Refining a nanobody against a LysR family regulator

A protein surface that sets aromatic rings among charged side chains poses a double problem: a binder must cover the rings snugly while leaving each nearby charge a partner or access to water. The site here, on a LysR family transcriptional regulator from Candidatus Altarchaeota, was such a surface. All structures were generated by a model, and all binding effects were predicted from them rather than measured.

Target sequence: MKPRARIWIEDRGKPLFGDGKIALLETIEWFGSMNRAAQEFGMSYLHAQKKIKTLEKRLGVKLVETTVGGKHGGGSKLTGKGRRLIKNYKKFRDEVDAVMQKMWDLLLQRRASPSL

Starting nanobody: QVQLVESGGGLVQPGGSLRLSCAASGFIFRLVRMSWVRQAPGEGFEWVSSISPDGKTEDGDSAKGRFTTSRDDAKNTLYLQMSNLQPEDTGVYYCATVLEDESGRTYFSWGQGTQVTVSS

Computed backbone of the complex, before any changes:
């Protein structure tokens, strides 16, 4: 048996980001295009752009750079802070999952009987 | 656990052909949209193509007319047939997808990539 949880980060009592926005940011980096990434998530470009801009405003940093009409055409990629956010969140998520598994083993599995 | 393993890369002369494969496991492959992505030396990532569960493909500008994306749902394998390769096609090719686990966690998944080198 494995414990599972939904996790998101709040700021000032409002949801800020979680697994979904992190996955969207990672897809933008790997596809080089916010429009293509938005399609992967079944949302319009406008909705994806709004989600990212709202996150940037609330964090006070830029996460995505967009270029127009360059040598390889227009595109999008993450900033250094955007890549760091992904890396740090994924590490945070991995550590939380490990703690949840450990507490499950200690408290609810056979090994969760300290009186023995 | 999800695994994506690319293969079939190598060294080829300009105008040559290669077929890339991506072996997938740990999810229901036939239900998932799959994509090819590449990275040239010193550059960012570029979307190459995608294929939907129903077999419909979408191609990036670099792939149109030269690359064909296909899938074999019985073998859990994604393919990229590349033809008329040019030096600018040199790079690491990855298969990639966005997945959702049983708890509703959305995540991006990709393989280690396979190197394609086009030079005389």
């Amino acid at each position: 048996m494995k414990p599972r949880a939904r996790i998101w980060i709040e700021d000032r009592g409002k949801p800020l980001f979680g697994d979904g926005k992190i996955a969207l940011l990672e897809t933008i980096e790997w596809f080089g295009s916010m429009n293509r990434a938005a399609q992967e998530f079944g949302m319009s470009y406008l909705h994806a752009q709004k989600k990212i801009k709202t996150l940037e405003k609330r964090l006070g940093v830029k996460l995505v750079e967009t270029t127009v009409g360059g040598k390889h055409g227009g595109g999008s990629k993450l900033t250094g802070k955007g890549r760091r956010l992904i890396k740090n969140y994924k590490k945070f998520r991995d550590e939380v999952d490990a703690v949840m598994q450990k507490m499950w083993d200690l408290l609810l599995q056979r090994r969760a009987s300290p009186s023995l | 656990q999800v695994q994506l393993v690319e293969s079939g890369g190598g060294l080829v002369q300009p105008g040559g052909s290669l077929r890339l494969s991506c072996a997938a496991s740990g999810f229901i492959f036939r239900l998932v949209r799959m994509s090819w992505v590449r990275q040239a030396p010193g550059e960012g990532f570029e979307w190459v193509s995608s294929i939907s569960p129903d077999g419909k493909t979408e191609d990036g500008d670099s792939a149109k007319g030269r690359f064909t994306t296909s899938r074999d749902d019985a073998k859990n394998t994604l393919y990229l047939q590349m033809s008329n390769l040019q030096p600018e096609d040199t790079g690491v090719y990855y298969c990639a997808t966005v997945l959702e686990d049983e708890s509703g966690r959305t995540y991006f998944s990709w393989g280690q990539g396979t190197q394609v080198t086009v030079s005389s």

Numbering is sequential along each chain, and residues belong to the nanobody unless marked as the target's. Initially, framework residues Val37, Phe45, Trp47, Tyr94 and Trp110 gathered around target Trp30 and Phe31. Arg33 in CDR1 and Glu58 in CDR2 formed salt bridges, while CDR3 reached from target Phe41 to target Asp97. Each candidate was compared with the parent sequence, the best design up to that point.

The first candidate carried Glu100Arg/Ser103Gly in CDR3. Glu100 had no stable contact, and the Ser103 backbone hydrogen-bonded to target Arg6. According to the model, the pair likely enhanced binding, and it entered the parent sequence. Arg100 only grazed target Phe41, and Gly103 target Arg6, although Phe108 gained packing against target Phe31. The loop may have settled more comfortably, but neither substitution could be credited alone.

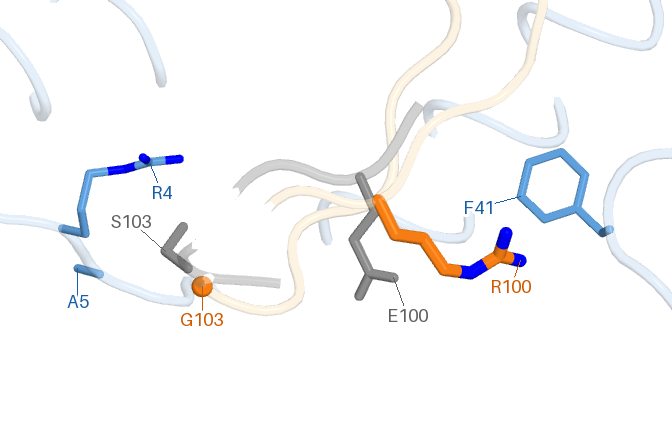
Glu100Arg/Ser103Gly, with old side chains gray, new ones orange, and target Arg4, Ala5 and Phe41 blue. In every panel, a dashed line is a polar contact in that particular model; the text counts only contacts that most of the models share.

Glu58Gln/Val98Lys replaced the salt-bridge partner of target Arg36 and a CDR3 valine resting on target Phe41. Binding was predicted to be poorer. Gln58 made no lasting contact, while Lys98 lay against target Glu40 and Phe41, which apparently did not repay the lost bridge.

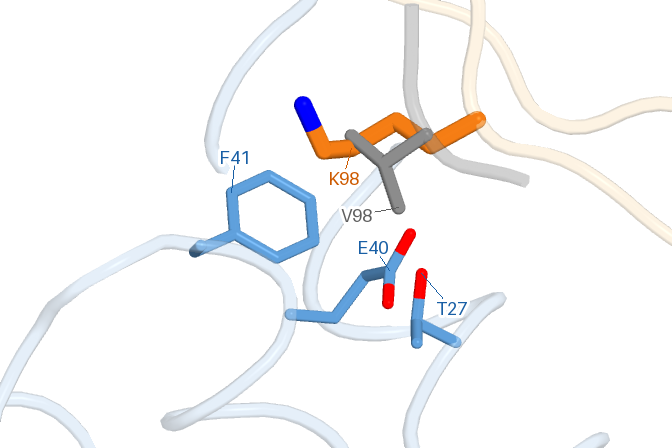
Val98Lys with target Thr27, Glu40 and Phe41.

Ser35Lys/Ser50Pro changed a CDR1 serine touching target Phe31 and a CDR2 serine skimming target Arg36 and Glu40. Predicted affinity went down sharply. The model could not place the nanobody reliably; lysine may have crowded the ring, or proline distorted the backbone.

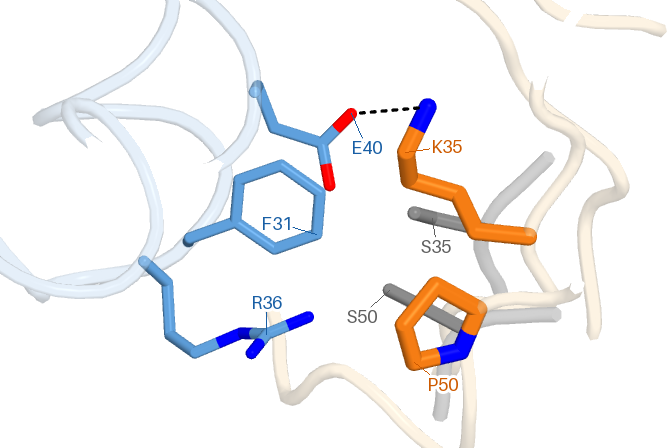
Ser35Lys/Ser50Pro with target Phe31, Arg36 and Glu40.

Arg33Tyr/Phe108Tyr altered the arginine paired with target Glu40 and a CDR3 ring nestled against target Glu26, Thr27, Trp30 and Phe31. The variant's modelled grip was far looser than before. No dependable arrangement emerged, perhaps because a salt bridge was lost or a hydroxyl entered a tight space.

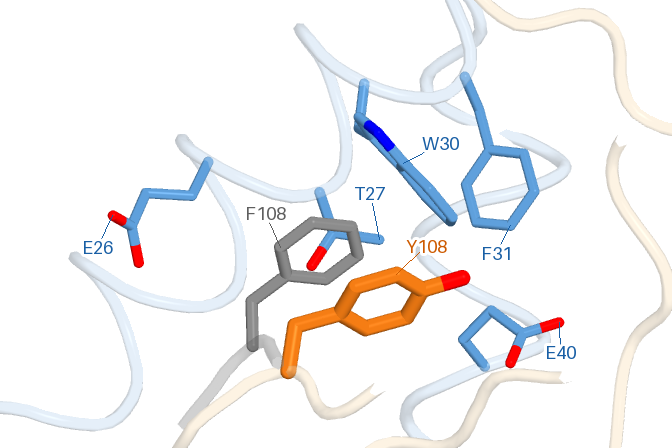
Phe108Tyr with target Glu26, Thr27, Trp30 and Phe31.

Next came Gly103Arg/Arg105Asp in CDR3. Gly103 had brushed target Arg6, while Arg105 bridged target Asp19 and Asp97 and leaned on target Arg93. The prediction was a probable large impairment. The binding geometry became uncertain, plausibly because the two target aspartates repelled the new one.

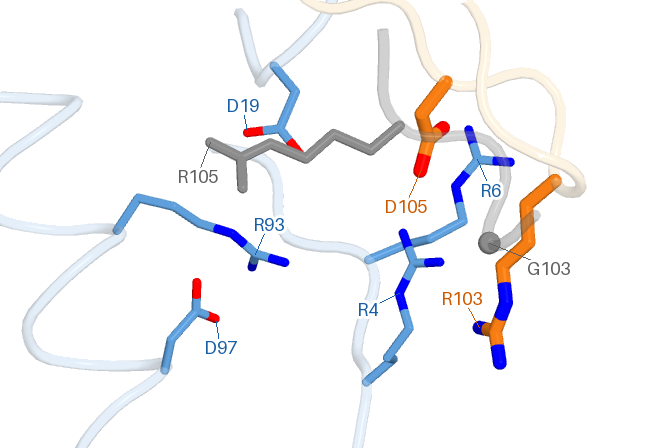
Gly103Arg/Arg105Asp with target Arg6, Asp19, Arg93 and Asp97.

Arg100Val/Phe108Met exchanged an arginine at the edge of target Phe41 and the ring beside target Trp30. The model indicated that this likely diminished binding. Val100 had no stable contact, while Met108 kept the ring's partners, so the contacts did little to explain the decline.

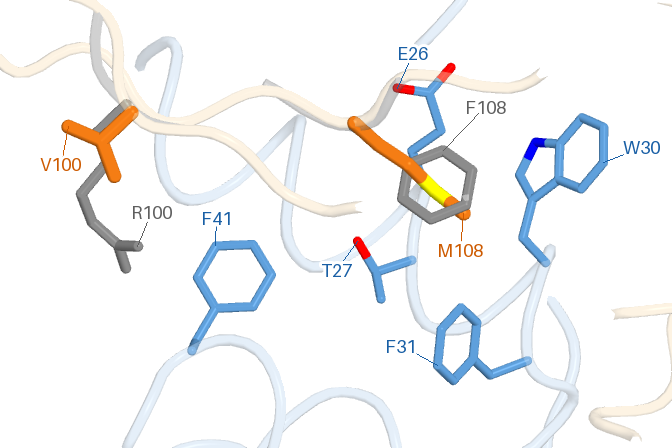
Arg100Val/Phe108Met with target Trp30, Phe31 and Phe41.

Arg33Thr/Arg105Tyr replaced the arginines that bridged to target Glu40 and to target Asp19 and Asp97, respectively. Binding was expected to be much poorer. No trustworthy complex was obtained, and giving up charge pairing in two places was a possible cause.

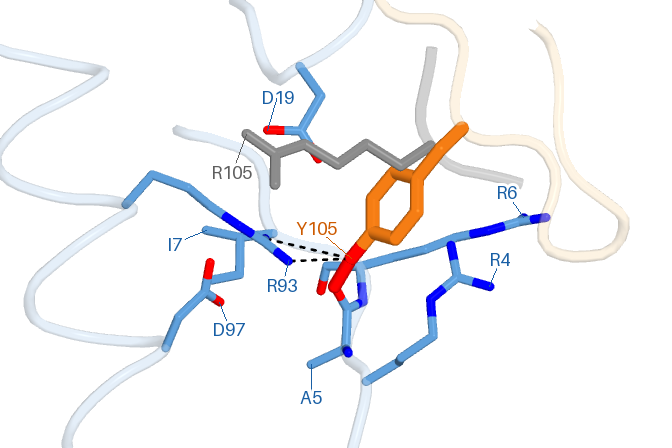
Arg105Tyr with target Asp19, Arg93 and Asp97.

Gly103Arg/Arg105Pro revisited the glycine near target Arg6 and the arginine between the target aspartates. Computed affinity held roughly steady, and the parent sequence was kept. Pro105 rested on target Asp19 and Arg93 without salt bridges, and Arg103 grazed target Arg6. Gains elsewhere, including a backbone hydrogen bond from Trp47 to target Phe31, may have compensated. Because Gly103Arg had also accompanied Arg105Asp, the comparison implicated aspartate in that earlier loss.

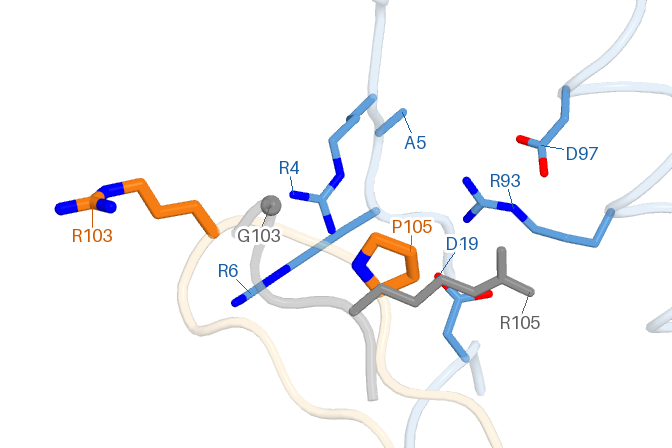
Gly103Arg/Arg105Pro with target Arg6, Asp19, Arg93 and Asp97.

Ser35Ala/Phe108Trp changed two residues that both touched target Phe31. The predicted grip was much looser, with no reliable placement. Tryptophan may have been too bulky, although removal of the serine hydroxyl could also have mattered.

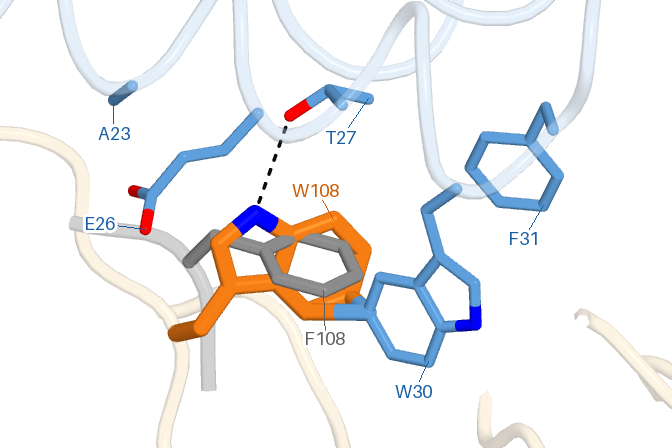
Phe108Trp with target Glu26, Thr27, Trp30 and Phe31.

Asp101Trp/Phe108Tyr involved a CDR3 aspartate with no regular partner and, again, the ring against the target's Trp30 helix. The model pointed to a severe impairment and gave no firm structure. Both Tyr108 candidates had now fared badly, suggesting an unwelcome hydroxyl, though neither isolated it.

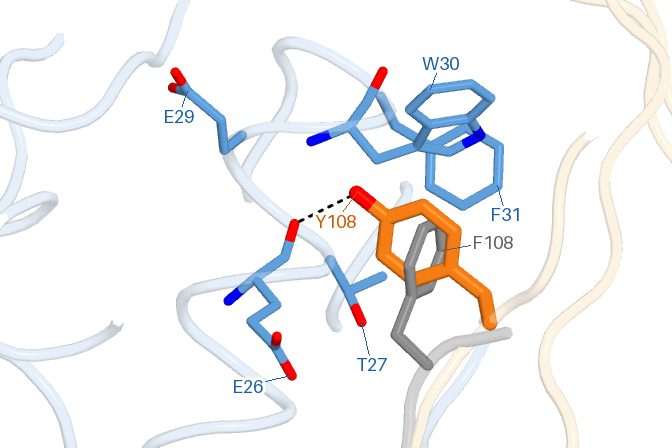
Phe108Tyr with target Glu26, Thr27, Trp30 and Phe31.

Val98Met/Gly103Trp enlarged the valine on target Phe41 and the glycine near target Arg6. By the model's account, this likely weakened binding. Met98 reached target Thr27 and Phe41, but Thr106 lost its contact with the latter, and Trp103 merely skimmed target Arg4. The added bulk may have displaced the loop.

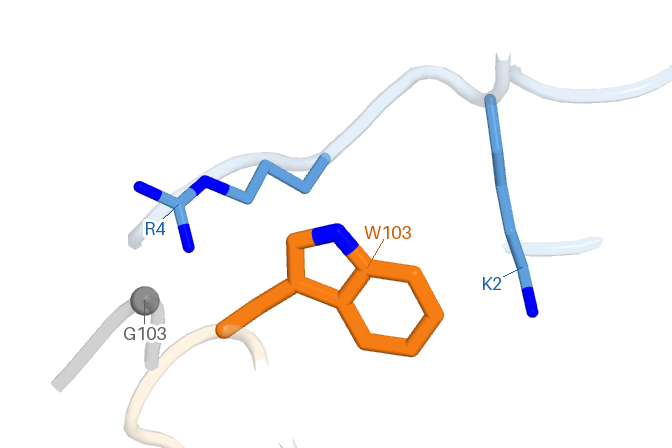
Gly103Trp with target Lys2 and Arg4.

Asp101Leu/Tyr107Phe removed polar groups from the unpartnered aspartate and from a CDR3 tyrosine that just reached target Ala23. Binding was predicted to be comparable, and the parent sequence stayed. Leu101 remained free and Phe107 marginal, which probably explained the indifference.

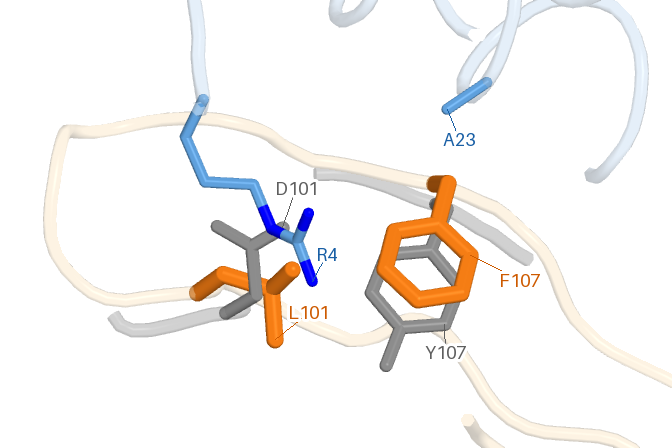
Asp101Leu/Tyr107Phe with target Arg4 and Ala23.

Asp101Glu/Phe108Leu lengthened that free acid and replaced the ring contacting target Glu26, Thr27, Trp30 and Phe31. Predicted affinity went up, and both substitutions were carried forward. Glu101 just reached target Arg4, Leu108 kept only target Glu26 and Trp30, and Trp47 regained its backbone hydrogen bond to target Phe31. A smaller hydrophobe may have eased the fit, or the longer acid added attraction.

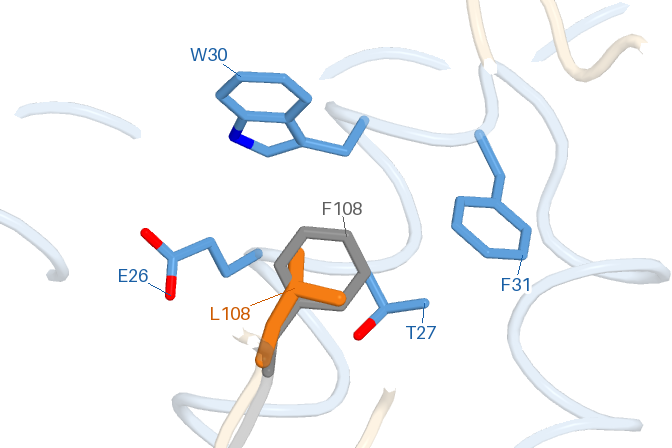
Phe108Leu with target Glu26, Thr27, Trp30 and Phe31.

Gly103Glu/Leu108Ile changed the glycine beside target Arg6 and the leucine on target Glu26 and Trp30. The modelled grip was looser than before. Ile108 added target Thr27 to those contacts, while Glu103 only brushed target Arg4 and Arg6. Branching near the backbone or lost glycine flexibility might have been responsible; the contacts alone did not say.

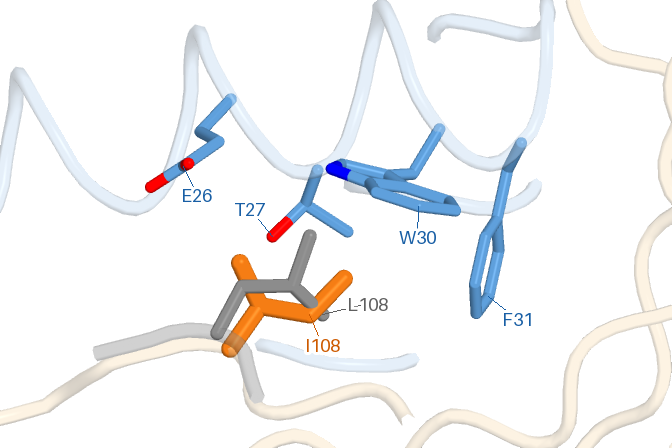
Leu108Ile with target Glu26, Thr27, Trp30 and Phe31.

Arg33Val/Glu58Lys replaced the salt-bridge partners of target Glu40 and Arg36. The computed result was a probable major impairment. Val33 scarcely reached target Glu40, and Lys58 put a positive charge beside target Arg36, so one attraction had apparently vanished and another turned into repulsion.

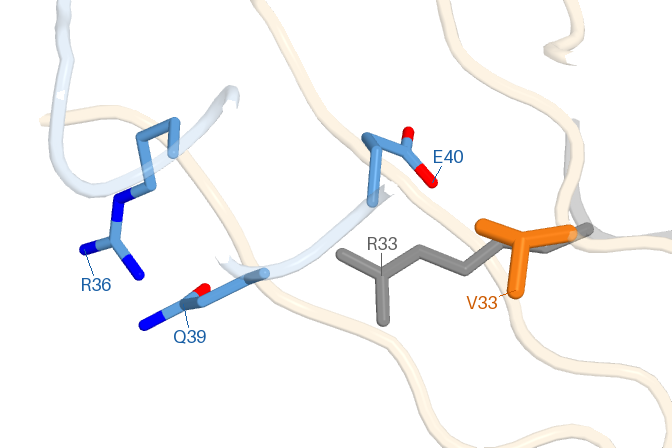
Arg33Val with target Arg36, Gln39 and Glu40.

Glu58Tyr/Arg100Tyr exchanged the partner of target Arg36 and an arginine that by now hydrogen-bonded to the backbone of target Glu40. The model suggested diminished binding. Neither tyrosine found a stable contact, and Val98 lost its packing on target Glu40. Aromatic rings seemed poor replacements for these polar links.

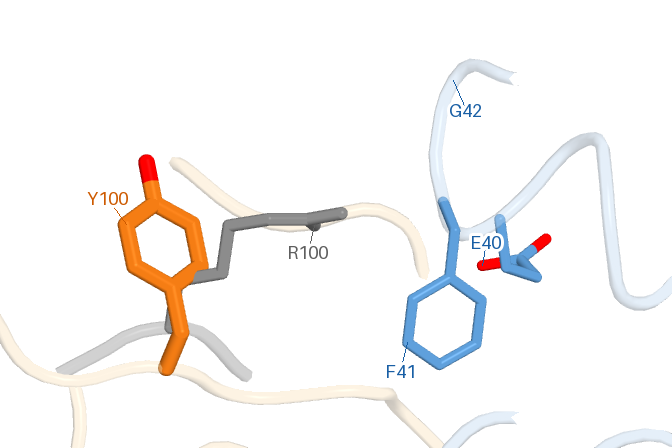
Arg100Tyr with target Glu40, Phe41 and Gly42.

Val98Ile/Thr106Val modified two CDR3 residues lying on target Phe41, with Val98 also touching target Glu40. Binding was predicted to be better, and the pair joined the parent sequence. Ile98 retained both partners, Val106 moved onto target Asp19 and Ala23, and Ser50 gained a hydrogen bond to target Glu40. Arg105 left target Asp19 and approached target Arg4. Adding one carbon and swapping a hydroxyl for a methyl plausibly improved nonpolar packing.

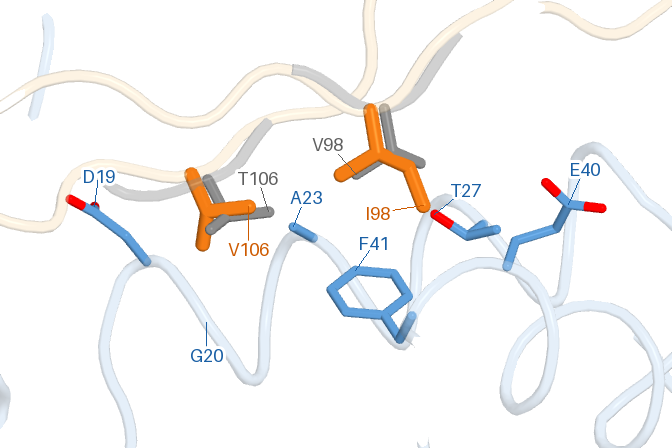
Val98Ile/Thr106Val with target Asp19, Ala23, Glu40 and Phe41.

Arg105Lys/Leu108Trp altered the arginine bridging to target Asp97 and the leucine against target Glu26 and Trp30. Predicted affinity dropped steeply, and the model found no convincing arrangement. Since lysine preserved the charge and proline had been tolerated there, crowding by tryptophan was the likelier cause.

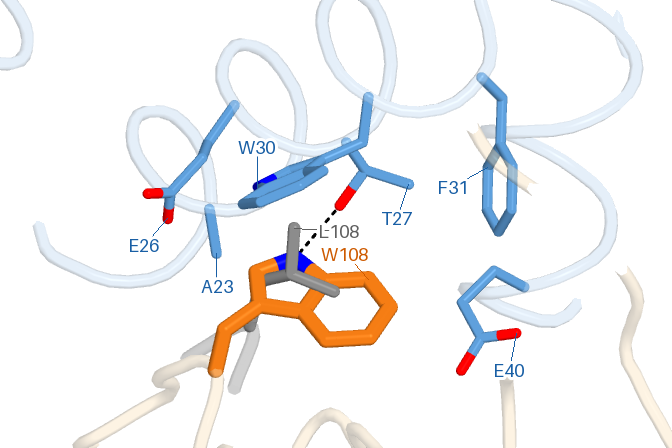
Leu108Trp with target Glu26, Thr27, Trp30 and Phe31.

The best design overall carried Val98Ile/Glu100Arg/Asp101Glu/Ser103Gly/Thr106Val/Phe108Leu, all in CDR3. It was predicted to bind far better than the starting nanobody, with a confidently modelled interface.

Final sequence: QVQLVESGGGLVQPGGSLRLSCAASGFIFRLVRMSWVRQAPGEGFEWVSSISPDGKTEDGDSAKGRFTTSRDDAKNTLYLQMSNLQPEDTGVYYCATILREEGGRVYLSWGQGTQVTVSS

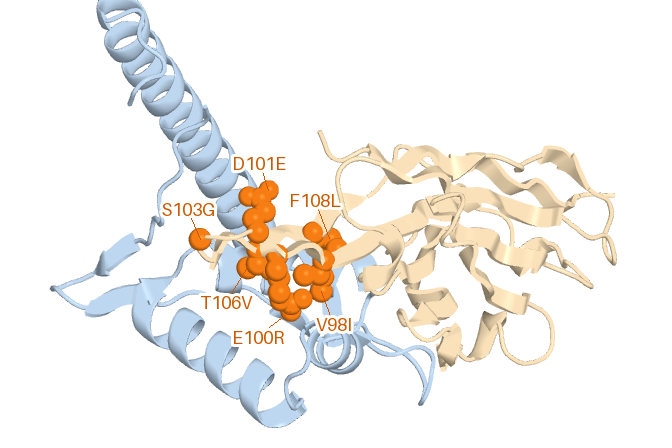
The final complex, with the target pale blue, the nanobody pale orange and the substituted side chains as orange spheres.

The predictions favored a hydrophobic center bordered by matched charges. The framework residues around target Trp30 and Phe31 supplied that center, although they were never varied. Beside them, moderate aliphatic side chains did best: Ile98 on target Glu40 and Phe41, Val106 on target Asp19 and Ala23, and Leu108 on target Glu26 and Trp30.

At the border, the predictions favored positive Arg33 opposite target Glu40 and negative Glu58 opposite target Arg36; every candidate that replaced either lost ground. In the final model, Glu101 paired with target Arg4, Arg100 hydrogen-bonded to the backbone of target Phe41, and the Gly103 backbone to target Arg6. Arg105 bridged to target Asp97, though that link appeared dispensable in the proline candidate.

The predictions argued against tyrosine or tryptophan at nanobody position 108, aspartate at 105, long flexible side chains at 98, and replacing the small Ser35. Because substitutions came in pairs, most of these preferences remained inferences, but together they favored preserving the charge pairs at 33 and 58 and adjusting the packing in small steps.